# Changes to a nanobody against a DUF4365 domain-containing protein

The target was a DUF4365 domain-containing protein from Bacteroidota: MAELNIIPECYVDTKVAEILGQAKGKYNHQKGCGNVANKMIRLNNSECLGIIDEDLNKGAKAAYFSEFNVVLQTESLILKIHKQRKHYLILIRPEIEKWLMNDANAIGINPSHKDYNLPADLQGFKEVTKIKDIDKNEGFKNFVKKLIREEAPSITTLKHWIGLFKNNELHTVK

The starting nanobody, numbered sequentially like the target, was: DVQLQASGGGSVQAGGSLRLSCVASQNVNLDYHAGWYRQVPGSQRERVALILYGSIFYAGSVEGRFTISRDNAKNSIYLQMNNLKPEDSAVYYCRAGSGRLYWGQGTQVTVSS

Structure prediction before any mutation:
């Protein structure tokens, strides 16, 4: 039910979020932050959660996002709430690929380990994750699941916030 | 690097209580990511309690019996363990950090019937 109200910006964000919410293929992927904003606006008074990369290098974000206030900001995540609607926005800092690599580093996990066989440098990592078949890449899936199982800090926070949203409890984050 | 020193373990009979402490060697923001985990030989380490950005989680097996807390002024994390059961016997580890997470050395808890 609430799965279509979780609106990730890019394909990689969508797959990470679906693994965390155990909702394979059920989230409402919208290409680009403008499309995320438009979908949220159309949901009007329905509770929804947008998930976008902060990615300050990509230029202007949708004007709708200026209507949100910061609830909590960390080095890796920002949670925002709309001033009037029950709309939430999570920004992944700085972007999903670096965010995943930072989480792995925080707990001493190397993407190039034989179980994952992913590039250990950011540029190489991005080249792998930008392909549309990333959901078929067993190494990438094993890597994300390892971060979850070992409770890496940012992915654990994001999993928690998605869970709270699905239970109508995200407003309790302070 | 941050060092975490866990203490307060020991032997206790079922139904008893223990209070674990974990002291960080430098300031970390214990409100963002601080927790207790436990491990028995031959099993994976499991989360017992976690403070995570305005929320506290407990494992289902300890909810209602254990309470995590922290004191940022003392750089300390605590676990109050009440109504202890033999299945709570384990090495308990604290974990915390403000970016990189660090593990404490662990403290043994043994609960006898």
């Amino acid at each position: 039910m609430a799965e279509l109200n979780i609106i990730p910006e890019c394909y990689v964000d969508t797959k990470v979020a679906e693994i965390l919410g155990q909702a394979k293929g059920k989230y409402n992927h919208q290409k680009g932050c403008g499309n995320v904003a438009n979908k949220m606006i159309r949901l009007n008074n329905s509770e929804c959660l947008g998930i976008i990369d902060e990615d300050l290098n990509k230029g202007a974000k949708a004007a709708y996002f200026s209507e949100f206030n910061v609830v909590l900001q960390t080095e890796s995540l920002i949670l925002k709430i709309h001033k009037q609607r029950k709309h939430y926005l999570i920004l992944i800092r700085p972007e999903i690929e670096k965010w995943l690599m930072n989480d792995a580093n925080a707990i001493g996990i190397n993407p190039s380990h034989k179980d994952y066989n992913l590039p250990a440098d950011l540029q190489g990592f991005k080249e792998v994750t930008k392909i549309k078949d990333i959901d078929k890449n067993e190494g990438f899936k094993n890597f994300v699941k390892k971060l979850i199982r070992e409770e890496a800090p940012s992915i654990t926070t994001l999993k928690h916030w998605i869970g709270l949203f699905k239970n109508n409890e995200l407003h309790t984050v302070k | 690097d941050v060092q975490l020193q866990a203490s307060g373990g020991g032997s206790v009979q079922a139904g008893g209580s223990l209070r674990l402490s974990c002291v960080a060697s430098q300031n970390v923001n214990l409100d963002y990511h601080a927790g207790w985990y436990r491990q028995v030989p031959g099993s994976q380490r499991e989360r017992v309690a976690l403070i995570l950005y305005g929320s506290i989680f407990y494992a289902g097996s300890v909810e209602g019996r254990f309470t995590i807390s922290r004191d940022n002024a003392k750089n300390s994390i605590y676990l109050q363990m009440n109504n202890l059961k033999p299945e709570d016997s384990a090495v308990y580890y604290c974990r915390a950090g403000s970016g990189r997470l660090y593990w404490g050395q662990g403290t043994q808890v043994t609960v006898s019937s």

Every structure and outcome here reflects a computed view of the interface, and none was measured at the bench.

## Variant 1: Y53H

Changing the binder's CDR2 residue Y53 to histidine made no appreciable predicted difference. The smaller ring seemed tolerated, but neither design could be placed reliably on the target. The starting design remained the incumbent.

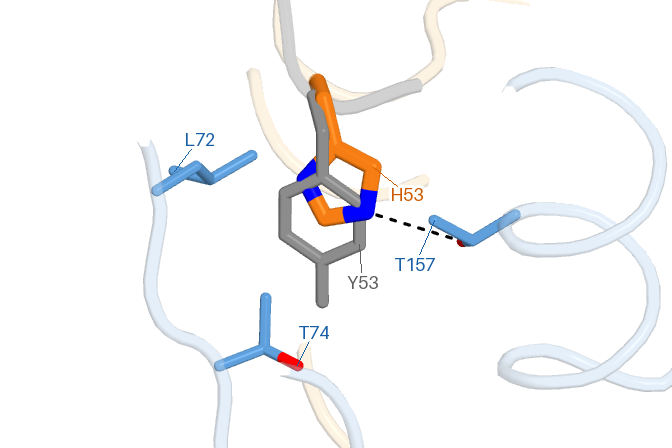
Y53H, with the old side chain in gray, the new one in orange and target L72, T74 and T157 in blue. These views use one predicted model apiece and draw its polar contacts as dashes; only those that persist from model to model count as bonds in the text.

## Variant 2: Y53H and L101F

Pairing Y53H with L101F in CDR3 gave a predicted loss. Since Y53H alone had been neutral, the aromatic ring at position 101 was the likelier cause, although there was no dependable pose to show why.

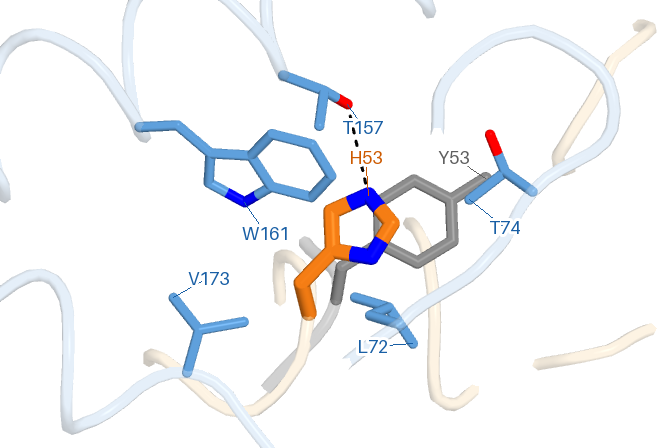
Y53H with target L72, T74, T157, W161 and V173.

## Variant 3: L52H and Y53F

A predicted loss followed the CDR2 changes L52H and Y53F. One made an aliphatic position polar and the other removed a hydroxyl. Their effects could not be separated, and the binding geometry stayed uncertain.

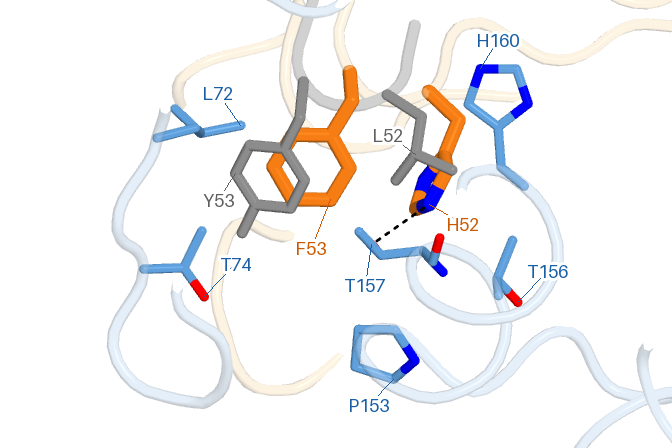
L52H and Y53F with target L72, T74, P153, T156, T157 and H160.

## Variant 4: L101W

L101W in CDR3 produced a predicted loss. The indole may have been too bulky to replace leucine, but no contacts could be assigned with confidence.

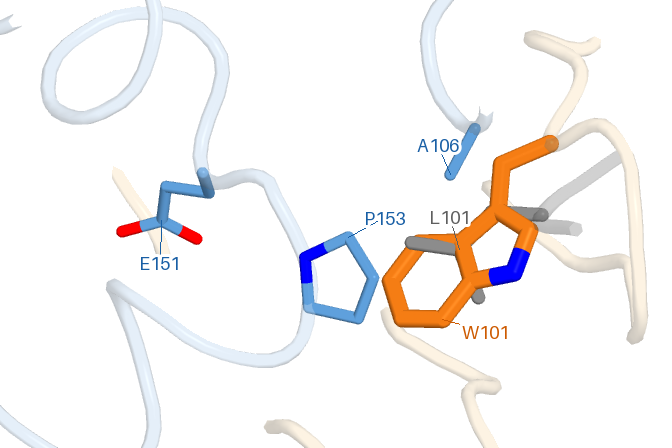
L101W with target A106, E151 and P153.

## Variant 5: R100M and L101F

Together, R100M and L101F came out as a predicted loss. CDR3 gave up a positive charge and acquired a ring, and with the pose still unresolved, either could have been responsible.

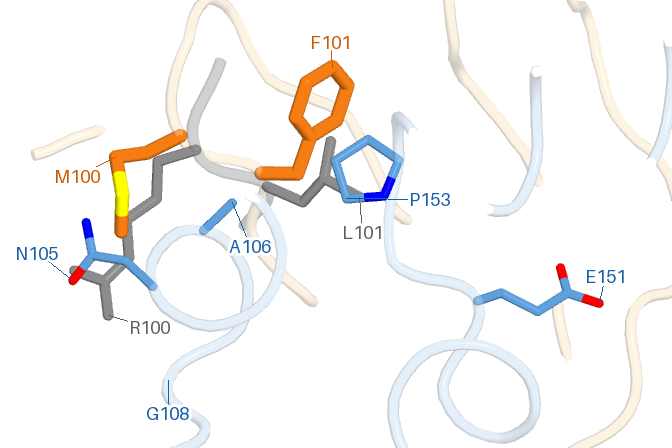
R100M and L101F with target N105, A106, G108, E151 and P153.

## Variant 6: L52Y

In CDR2, L52Y led to a predicted loss. Both variants with a polar ring here had now fared poorly, hinting at a preference for leucine, though neither offered trustworthy contacts.

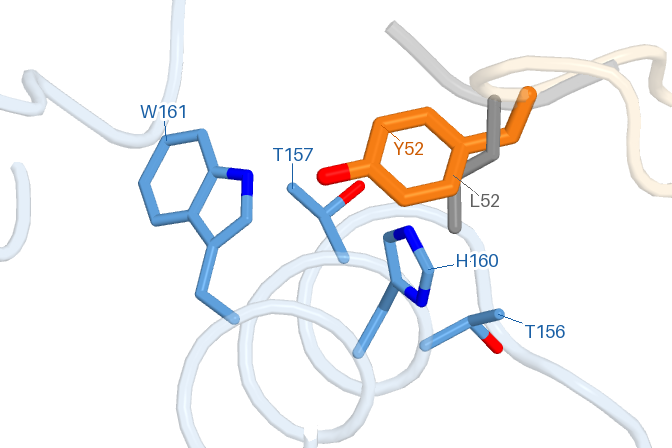
L52Y with target T156, T157, H160 and W161.

## Variant 7: Y53W

Enlarging the neighboring ring through Y53W brought a predicted loss. Histidine had been tolerated, so size was a plausible cause, but the nanobody's placement remained unclear. The starting design was still the incumbent.

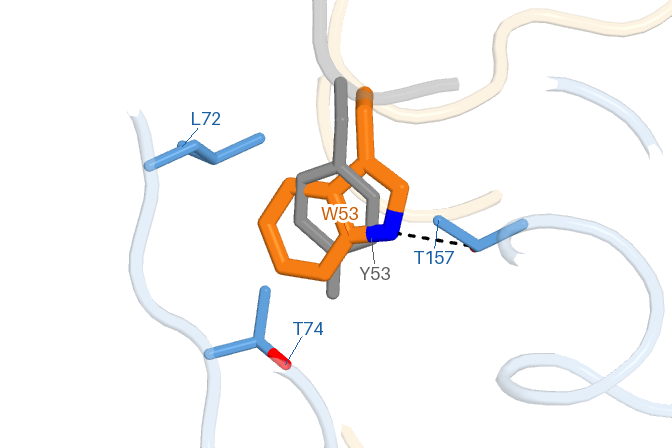
Y53W with target L72, T74 and T157.

## Variant 8: N29D and G99Q

N29D in CDR1 and G99Q in CDR3 yielded a predicted gain, and both were carried forward. The nanobody now had a credible pose, yet its D29 made no consistent target contact and its Q99 only grazed target A106. These contacts hardly explained the gain. Replacing glycine may have restrained CDR3, but neither change was tested alone.

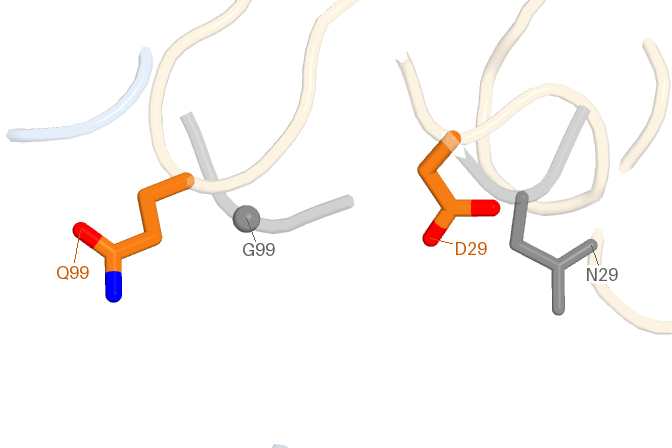
G99Q and N29D, with no target residue near enough to draw.

## Variant 9: H33Y

The CDR1 change H33Y gave a predicted gain and entered the incumbent. Histidine had rested against target P153 and T156. Tyrosine kept the P153 contact, gave up T156 and hydrogen-bonded to the backbone of target E151, plausibly through its longer reach. Elsewhere, binder L52 settled against target P153, while binder S55 lost a hydrogen bond to target H160, so the benefit may have reflected a wider adjustment.

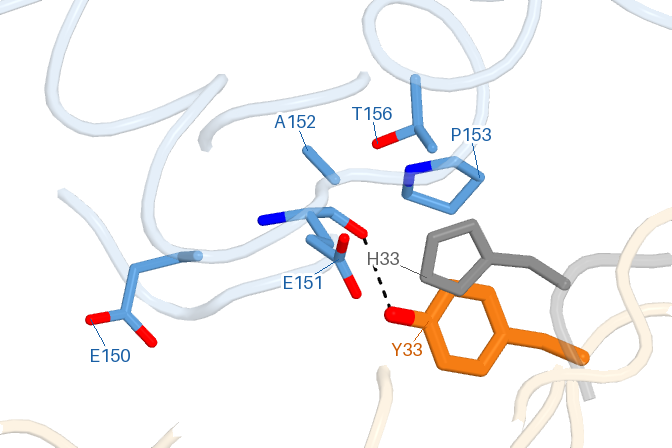
H33Y with target E150, E151, A152, P153 and T156.

## Variant 10: F57L

A predicted gain came from F57L in CDR2, which was retained. Both side chains lay against target H160, so no new contact accounted for it. The smaller, more flexible leucine may have fitted the imidazole ring more comfortably.

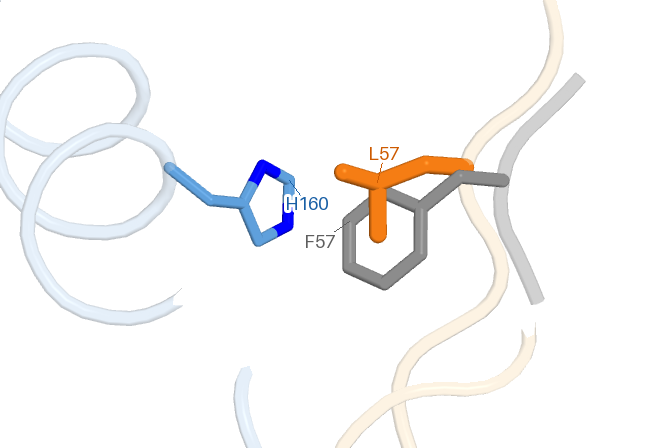
F57L with target H160.

## Variant 11: L57D

At the same position, L57D caused a large predicted loss. Leucine had leaned on target H160, whereas aspartate held no lasting contact with the target. Although a carboxylate can pair with histidine, this site appeared to reward nonpolar surface, which the short, strongly hydrated aspartate could not supply.

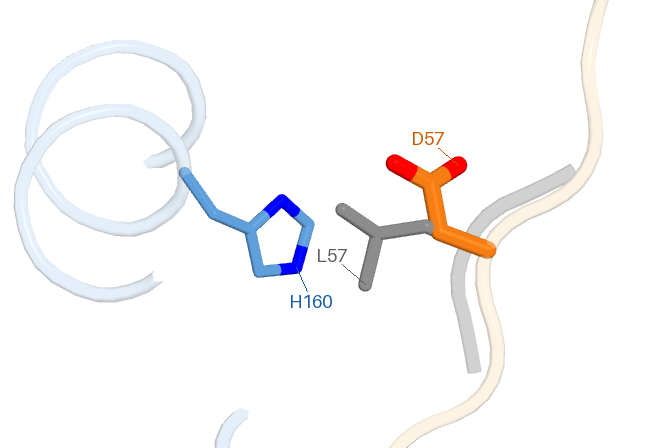
L57D with target H160.

## Variant 12: S55G and R95K

Combining S55G in CDR2 with R95K in CDR3 resulted in a predicted loss. Glycine brushed target H160 as serine had, and lysine preserved arginine's hydrogen bond to the backbone of target E150. The contacts therefore left the loss unexplained. A looser CDR2 or the removal of arginine's broad, planar donor group could each have contributed.

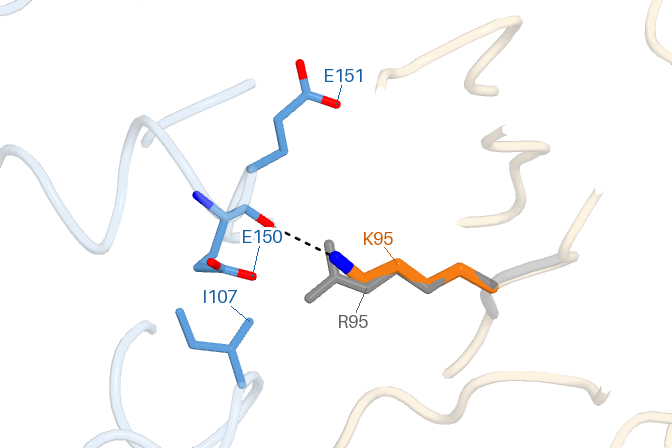
R95K with target I107, E150 and E151.

## Variant 13: A34V

A34V in CDR1 incurred a large predicted loss. Alanine had made no persistent target contact, yet with valine the nanobody no longer had a reliable pose. This position usually faces into the nanobody core, where a branched side chain could have disturbed the support for the binding loops.

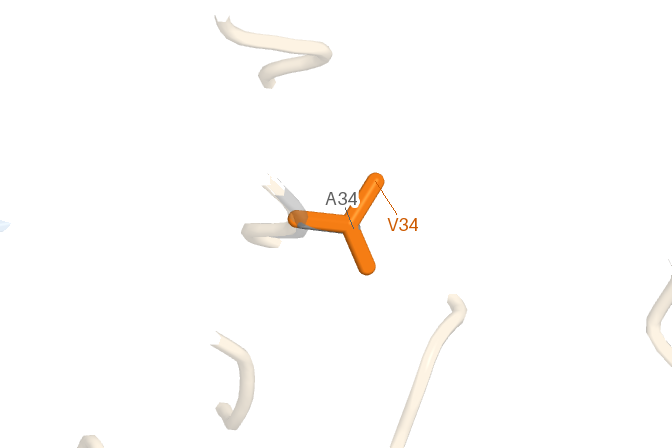
A34V laid onto the incumbent's pose, with no target residue near enough to draw.

## Variant 14: L57I

With L57I, the prediction was essentially unchanged, and the incumbent kept leucine. Isoleucine also sat against target H160, although binder R100 lost its contact with target A106. Set beside phenylalanine and aspartate, the result suggested that position 57 suited a medium-sized aliphatic side chain, with branching less important.

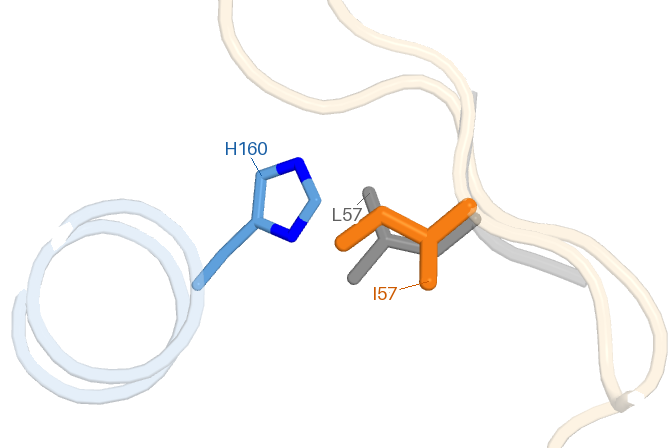
L57I with target H160.

## Variant 15: Y32F and L50I

Y32F in CDR1 and L50I in CDR2 together produced a large predicted loss. Phenylalanine met target P153 as tyrosine had, and isoleucine, like leucine, only skimmed target E151 and T156. Nothing in these contacts accounted for the drop. The missing hydroxyl or the shifted branch point may have altered loop shape, but the pair could not be disentangled.

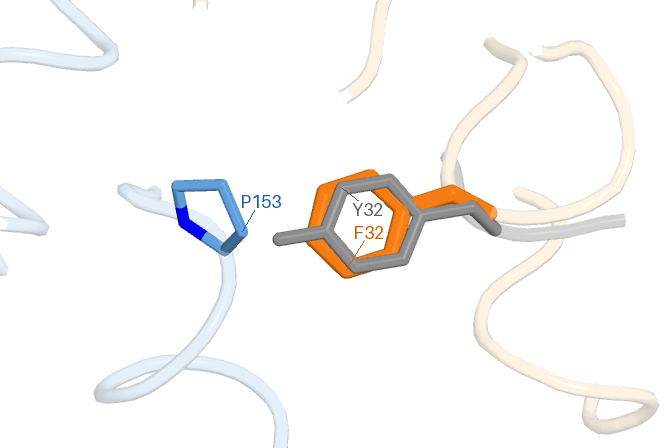
Y32F with target P153.

## Variant 16: Y33H

The reversion Y33H left the prediction about level, and tyrosine stayed in the incumbent. Histidine retained the contact with target P153 but lost the hydrogen bond to the backbone of target E151. Binder R95 now bonded to that backbone, while binder R100 came away from target A106. Compensation by R95 might explain why tyrosine's earlier advantage was not seen in this background, which included F57L.

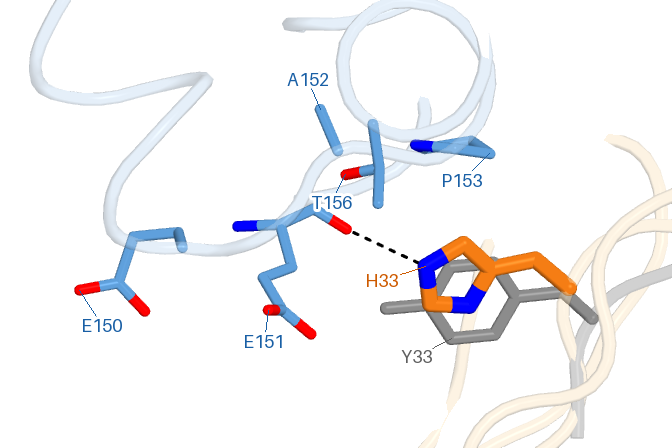
Y33H with target E150, E151, A152, P153 and T156.

## Variant 17: L101W

Made in the current incumbent, L101W gave a large predicted loss. Like leucine, tryptophan formed a backbone-to-backbone hydrogen bond with target A106 and lay against target P153. It also pressed against A106, and binder Y32 gained a hydrogen bond to target S154. The added contacts did not explain the loss. Every variant with an aromatic residue at position 101 had fared poorly, which suggested that the extra bulk strained the fit.

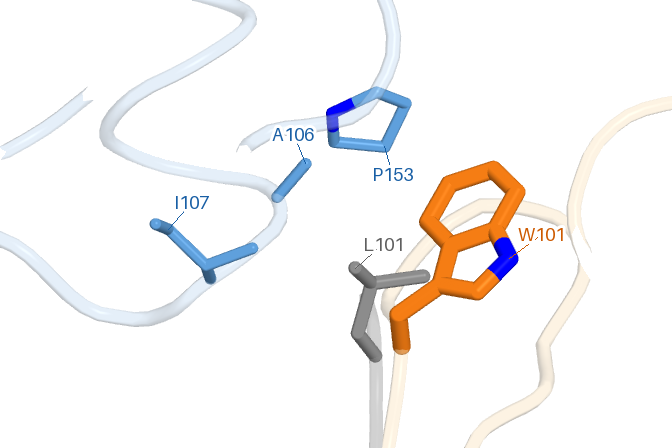
L101W with target A106, I107 and P153.

## Variant 18: S55M

S55M in CDR2 delivered a predicted gain and was kept. Serine had made only glancing contact with target H160, whereas methionine reached target L72 and W161. Its long, flexible side chain probably covered a hydrophobic patch beyond serine's reach. Binder Y53 also came to rest against target E75 and hydrogen-bonded to it, which may have added to the benefit.

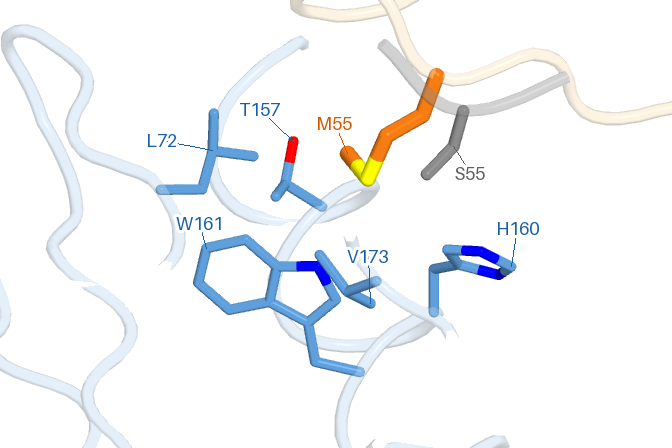
S55M with target L72, T157, H160, W161 and V173.

## The final design: N29D, H33Y, S55M, F57L and G99Q

Variant 18 was the best overall, with a confidently modelled interface and a large predicted gain over the start.

Its sequence was: DVQLQASGGGSVQAGGSLRLSCVASQNVDLDYYAGWYRQVPGSQRERVALILYGMILYAGSVEGRFTISRDNAKNSIYLQMNNLKPEDSAVYYCRAGSQRLYWGQGTQVTVSS

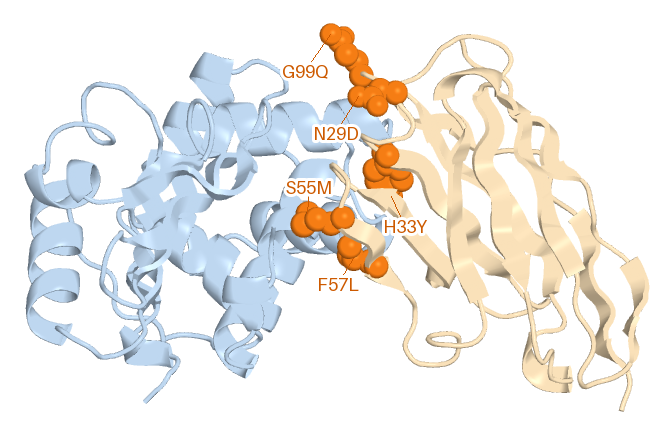
The whole final complex, with the target in pale blue, the binder in pale orange and the side chains that differ from the start as orange spheres.

## What the predictions favored

The predictions favored a cluster of aromatic and aliphatic side chains around target P153, supplied by binder Y32, Y33, L52 and L101. Histidine could stand in at position 33 in a later background. Binder L52 also covered target T156 and T157, the backbone of L101 bonded to that of target A106, and binder R100 lay across target A106 and G108.

Polar contacts gathered at target R149 to E151. Binder R95 and Y33 hydrogen-bonded to the backbones of target E150 and E151, respectively. In the binder's framework, R47 formed a salt bridge and Y37 a hydrogen bond with target E151, while Q44 and the backbone of R45 bonded to target R149. These framework positions were never varied, so their preferences remained untested.

In CDR2, the predictions favored flexible nonpolar side chains: methionine at 55 to reach target L72 and W161, and leucine or isoleucine at 57 against target H160. Nearby, binder Y53 met target T74 and E75.

They disfavored aspartate at binder position 57, valine at 34, tyrosine at 52, tryptophan at 53 and aromatic bulk at 101. They also weighed against the pairs L52H with Y53F, S55G with R95K, and especially Y32F with L50I, even though that last pair looked conservative and preserved its contacts.